Q: The target is a DUF3861 domain-containing protein from Pseudomonadota, possibly a single domain of it: MKQHRYQITVEHLADAHGNPSTHAEPLRFEAGNHDDILAIAGRMRSRGEFPPDTANALAVGLKLFSEVMLENRGHPLFVDFAPHFRAFMQHLKNGAQRSGADATAAEAAPGSDPQ

The starting design is a 76-residue minibinder: SNEIVDELVEEADRSDSPKLKAAARELKSVVEQLEASPSEDLIRQADEAEDRIGEVDVFLSIQVIFFLIFFLASLN

Predicted starting complex, target first:
Amino acid sequence: MKQHRYQITVEHLADAHGNPSTHAEPLRFEAGNHDDILAIAGRMRSRGEFPPDTANALAVGLKLFSEVMLENRGHPLFVDFAPHFRAFMQHLKNGAQRSGADATAAEAAPGSDPQ
Amino acid sequence: SNEIVDELVEEADRSDSPKLKAAARELKSVVEQLEASPSEDLIRQADEAEDRIGEVDVFLSIQVIFFLIFFLASLN
């Protein structure tokens, strides 16, 4: 399958205690993906289920993980897991068709504007 | 888009499964019809084609589900 070509960069900004990072260099690597991950992230944001950076993280995480599964489909980790990942993805698809119940619940909460 | 579906059909065509090839082509046909005139019946047909793909190739099915999530949302 034809792949888009990406550079993935992970930059550590601070530790779990809020102290500035002690990593001198970010992690950088190339990854192929059969999808336009930037377009997928944009559509995930448009669903309205999550804050924008949460939607970005979900889209990127799902696409990077799924491509590893596709490229290693014979590996025991992925042979046994693939049906479960398919079920998860079907749930994600079905939630979009129902207009995202979580987004509706968030909108229906007492909407005092803190501004 | 149609380009993503064309690539999925090409992947199915590299298989030895007539069932997979037929299901992928059915998905493409339904997607093209949905682009012209969205309907619940066509959405159901797309989901059924994806299910048939999943019966043969779970990994291709995962790619199809990714496509459908964002394609169906784009139809509004």

How does it sit?

A: Its fourth helix lays hydrophobic side chains against the target's helices. Acidic residues on its third helix pair with target Arg86 and Lys93, and its first helix lies by the target's N-terminus. All structures and outcomes here are computed predictions, with no binding measurements behind them.

Q: What does the binder mutation Leu8Ile do in the first round?

A: Leu8, on helix 1, grazes target Met1. The swap is predicted to be tolerated, without benefit. Ile8 makes no steady contact, and binder Ile62 and Phe70 lose their packing on target Ala82 and Met44, respectively.

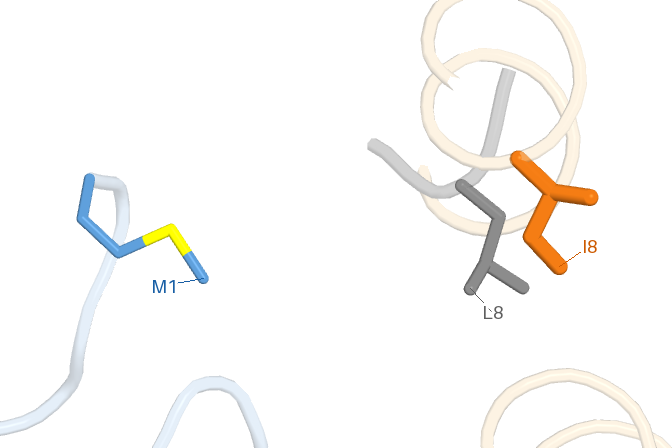
Leu8Ile beside target Met1, with the old side chain gray, the new one orange and target residues blue. Dashes in these pictures mark polar contacts in a single prediction; some don't hold up in repeat predictions, and the text doesn't count them.

Q: And Glu11Asp, on the same helix?

A: Glu11 just reaches target Arg73. Predicted affinity holds level. The shorter aspartate has no lasting contact, suggesting that this touch contributes little.

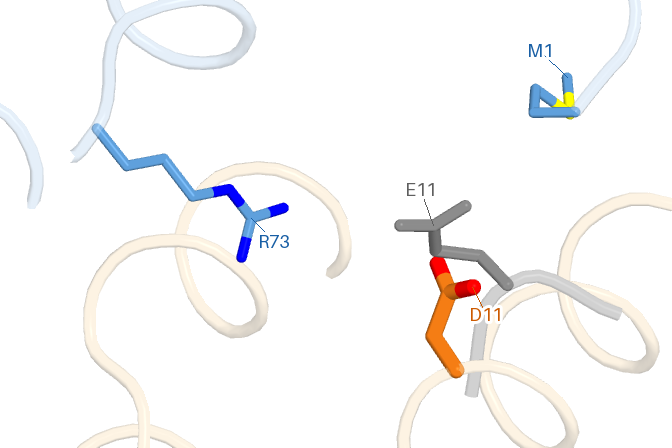
Glu11Asp with target Met1 and Arg73.

Q: What about Gln63Lys, on helix 4?

A: Gln63 rests against target Leu70. The modelled interaction hardly changes. Lysine keeps that packing, and its closeness to the positive target Arg73 appears to cost little.

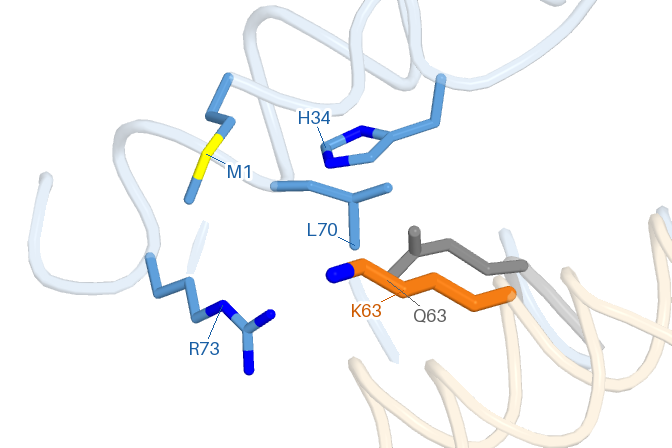
Gln63Lys with target Leu70 and Arg73.

Q: How do Ile65Asp and Phe66His fare together?

A: On helix 4, Ile65 contacts target Arg86, Met89, Gln90 and Lys93, while Phe66 nestles among target Leu62, Lys63, Ser66, Phe85 and Met89. Predicted affinity falls sharply. No reliable bound arrangement emerges. Burying polar groups is probably costly, though the two effects cannot be separated.

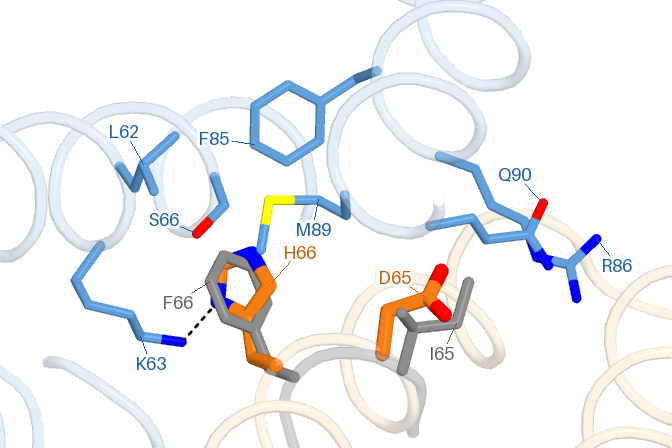
Ile65Asp and Phe66His with target Leu62, Phe85, Arg86 and Met89.

Q: What happens with Ser74Gln?

A: Ser74, near the end of helix 4, brushes target Arg43. The mutation is predicted to be neutral. Glutamine lies against that arginine, while binder Phe70 loses contact with target Met44.

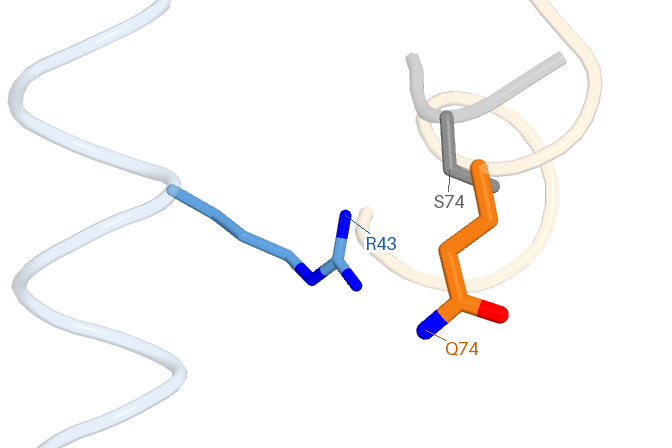
Ser74Gln beside target Arg43.

Q: And Ile62Asp?

A: Ile62, on helix 4, sits among target Met69, Ala82, Phe85 and Arg86. The change is predicted to be severely damaging. The binder can no longer be placed with confidence, probably because aspartate would have to shed water to enter a largely hydrophobic site.

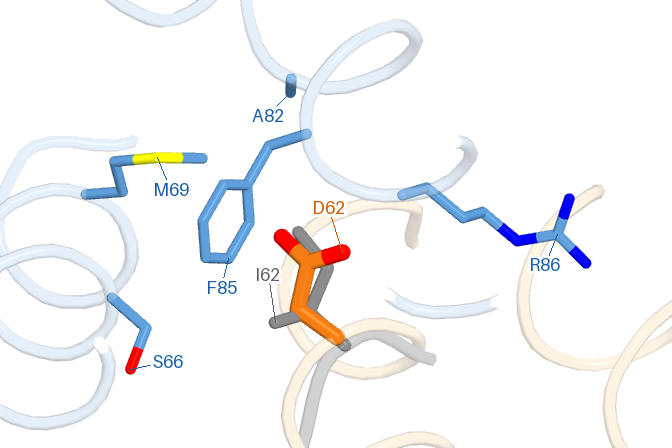
Ile62Asp with target Met69, Ala82, Phe85 and Arg86.

Q: What does Asp57Glu do?

A: Asp57, in the loop before helix 4, skims target Arg73. Predicted binding stays about the same. The longer glutamate forms a salt bridge with that arginine, but binder Phe70 loses its packing on target Met44, perhaps offsetting it.

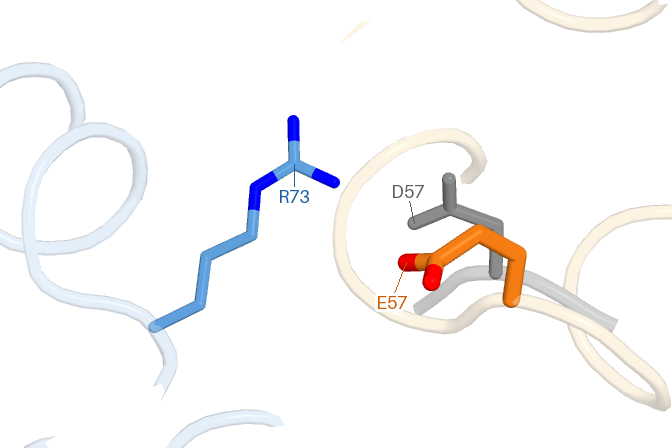
Asp57Glu beside target Arg73.

Q: What about Glu50Lys, on helix 3?

A: Glu50 makes a salt bridge with target Arg86 and a hydrogen bond to target Gln90. Reversing its charge is predicted to weaken binding. The pose becomes uncertain, plausibly because lysine repels the arginine.

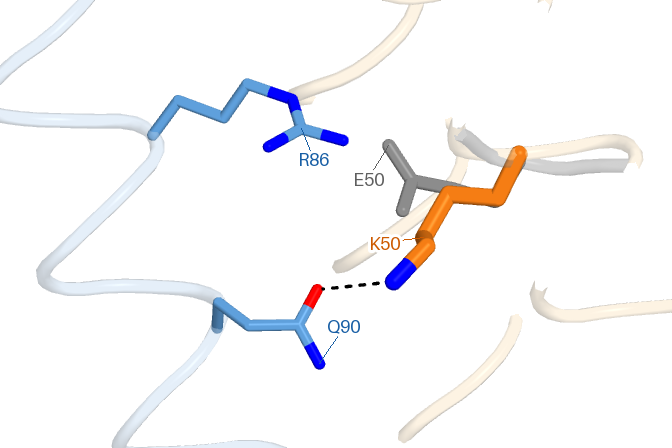
Glu50Lys with target Arg86 and Gln90.

Q: And Asp51His with Leu68Lys?

A: Asp51, on helix 3, also pairs with target Arg86, and Leu68, on helix 4, grazes target Lys93. The modelled interaction gets weaker, with no dependable pose. Losing the salt bridge or bringing two lysines together could be responsible.

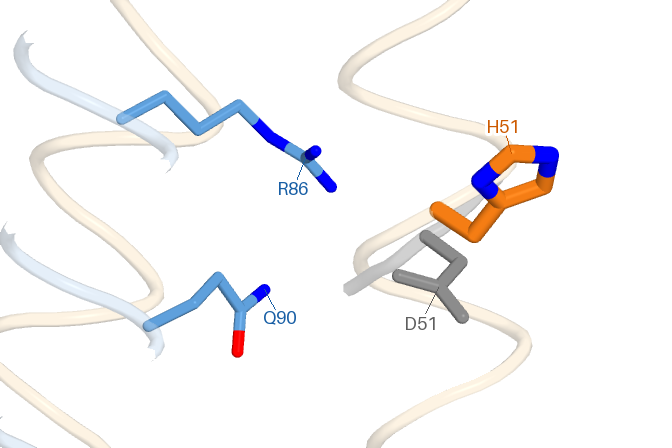
Asp51His with target Arg86 and Gln90.

Q: How does Phe59Glu with Ile62Asp turn out?

A: Phe59, early in helix 4, lies against target Met69, Leu70, Arg73 and Ala82, adjoining binder Ile62's site. Predicted affinity falls steeply, and the binder's placement is unresolved. Two acids probably suit this greasy patch poorly, but Ile62Asp alone also brings a large loss, so Phe59Glu's share is unknown.

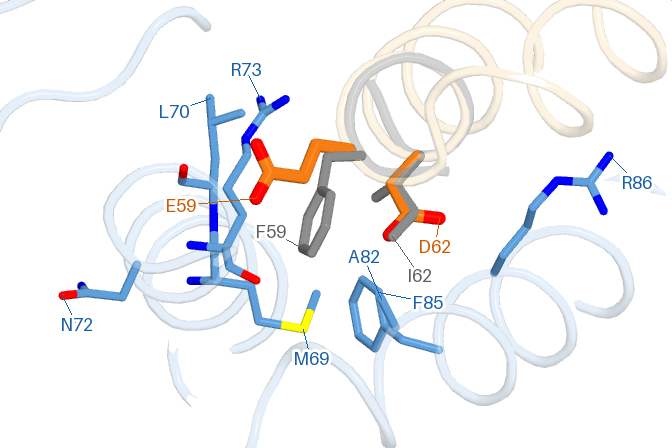
Phe59Glu and Ile62Asp laid onto the earlier pose, with target Met69, Leu70, Ala82 and Phe85.

Q: What about Ile65Thr?

A: Ile65 spans target Arg86, Met89, Gln90 and Lys93. This is predicted to be damaging. Threonine keeps target Met89 and Gln90, hydrogen-bonding to the latter, but binder Glu50 loses its bridge to target Arg86. The new bond apparently cannot repay the lost contacts.

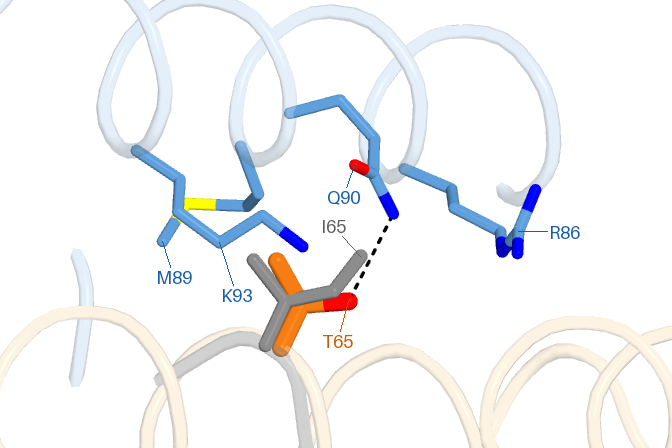
Ile65Thr with target Arg86, Met89, Gln90 and Lys93.

Q: The starting design is still the best design so far. What does Ile4Lys do to it?

A: Ile4, on helix 1, scarcely meets target Asp35. The mutation is predicted to strengthen binding and is carried forward. Lysine forms a salt bridge with that aspartate and a hydrogen bond to the backbone of target His34, likely suiting this polar loop better than a hydrocarbon does.

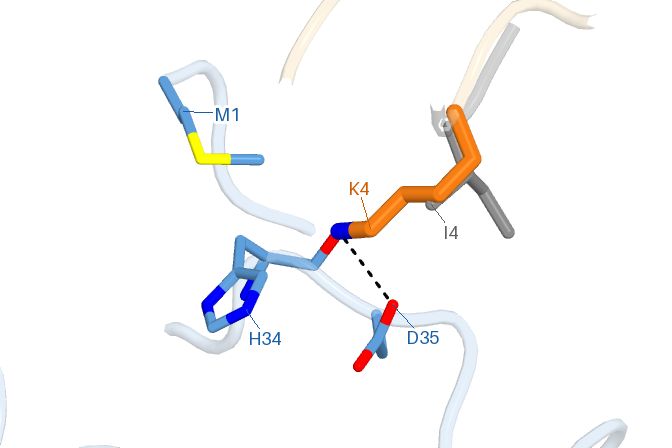
Ile4Lys with target Met1, His34 and Asp35.

Q: On that background, how do Glu11Phe and Gln63Tyr fare?

A: Glu11 now rests on target Met1, and Gln63 on target Leu70. Predicted affinity falls, so both mutations are dropped. Phe11 retains the methionine contact, Tyr63 shifts to target His34, and binder Asp57 and Phe59 gain target Arg73 and Phe78, respectively. However, binder Phe66 loses target Ser66 and Phe85, which may outweigh those gains. Neither mutation can be singled out.

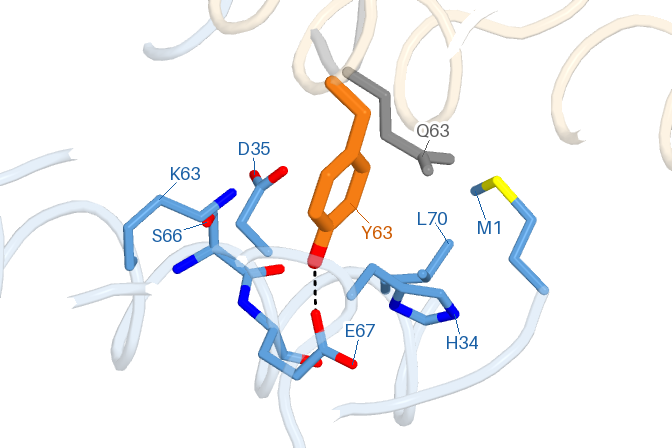
Gln63Tyr with target His34, Ser66 and Leu70.

Q: And Phe59Tyr?

A: Phe59 covers target Met69, Leu70, Arg73 and Ala82. Tyrosine is predicted to be tolerated, leaving the best design so far unchanged. It preserves that packing and hydrogen-bonds to the backbone of target Arg73, whose side chain pairs with binder Asp57. The ring seems to matter more than these additions.

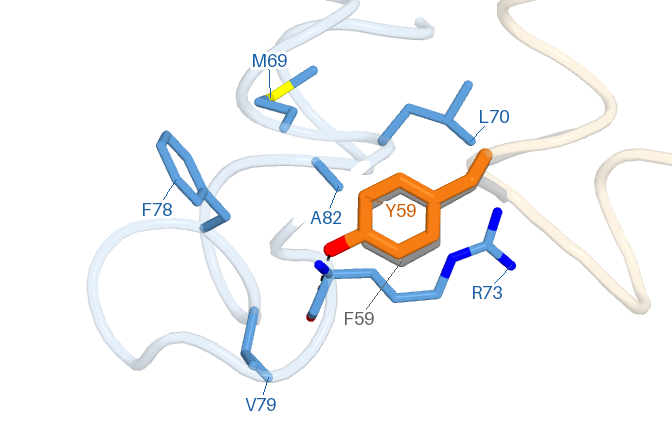
Phe59Tyr with target Met69, Leu70, Arg73 and Ala82.

Q: What happens with Phe70Leu, on helix 4?

A: Phe70 leans on target Ile40 and Arg43, with a backbone hydrogen bond to the arginine. The modelled interaction gets stronger, and the mutation is kept. The leucine settles against target Ala39 and Ile40. Binder Leu8 and Ala73 gain packing on target Met1 and Arg43, respectively, while binder Ile69 loses target Leu92. A smaller side chain may let the helix seat more comfortably.

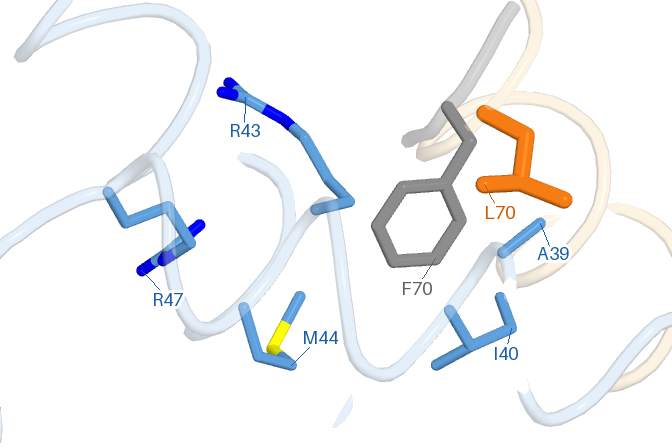
Phe70Leu with target Ala39, Ile40 and Arg43.

Q: What about a round combining Phe59Leu and Ser61Thr?

A: Phe59 occupies the patch around target Met69, and Ser61, also on helix 4, hydrogen-bonds to target Arg86. The pair is predicted to weaken binding greatly and is discarded. With no trustworthy pose, the cause is unclear: the ring may be missed, or threonine's methyl group may crowd its neighbours.

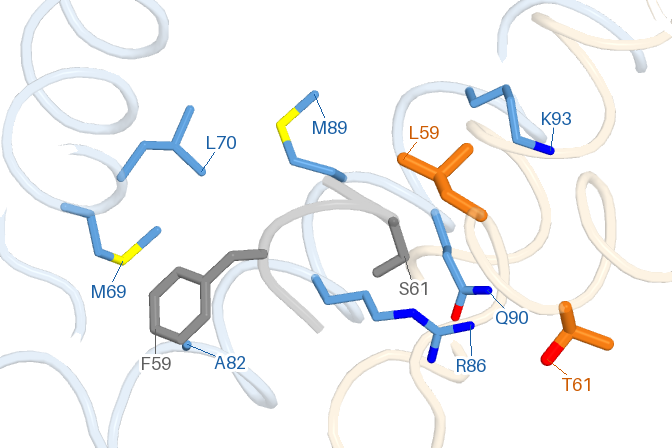
Phe59Leu and Ser61Thr laid onto the earlier pose, with target Met69, Leu70, Ala82 and Arg86.

Q: And Ile69Phe with Ala73Gly?

A: On helix 4, Ile69 contacts target Lys93, and Ala73 target Arg43. Together the mutations are predicted to be advantageous, and both are kept. Phe69 reaches target Ile40, Arg43, Met44, Arg47 and Lys93, with a backbone hydrogen bond to that Arg43, which Gly73 only brushes. The ring may fill space vacated by binder Phe70, though neither mutation is tested alone.

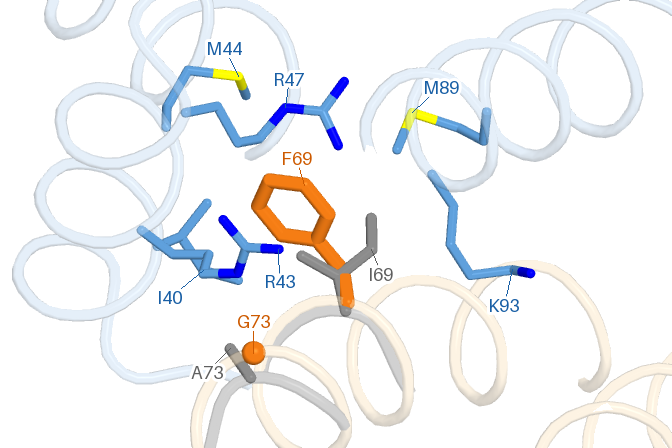
Ile69Phe and Ala73Gly with target Ile40, Arg43, Met44, Arg47 and Lys93.

Q: Which design is best overall?

A: The one carrying Ile4Lys, Ile69Phe, Phe70Leu and Ala73Gly, whose predicted binding is far stronger than the start's: SNEKVDELVEEADRSDSPKLKAAARELKSVVEQLEASPSEDLIRQADEAEDRIGEVDVFLSIQVIFFLFLFLGSLN

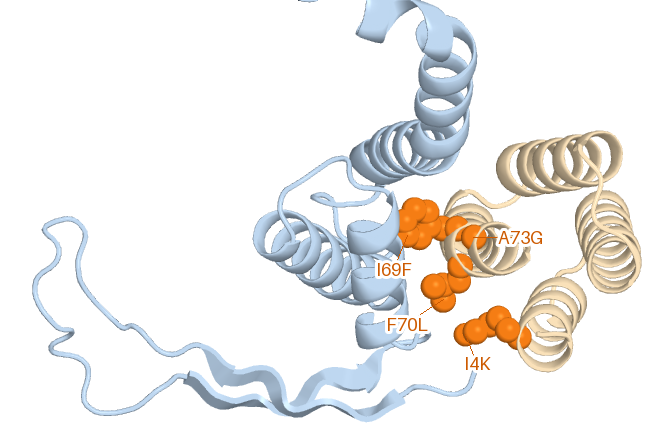
The final complex, with the target pale blue, the binder pale orange and side chains differing from the start as orange spheres.

Q: What does this target want from a binder?

A: The predictions favor a hydrophobic face on helix 4: an aromatic ring at 59, isoleucines at 62 and 65, phenylalanine at 66, leucine at 70, and phenylalanine at 69 in combination with glycine at 73. Around it, they favor complementary charges, with acids at binder positions 50 and 51 joining Ser61 in facing target Arg86, and lysine at 4 reaching target Asp35.

They disfavor acidic or small polar residues in the hydrophobic core and positive charge facing target Arg86. Extra contacts at the rim, from binder positions 57 or 74, bring no predicted gain.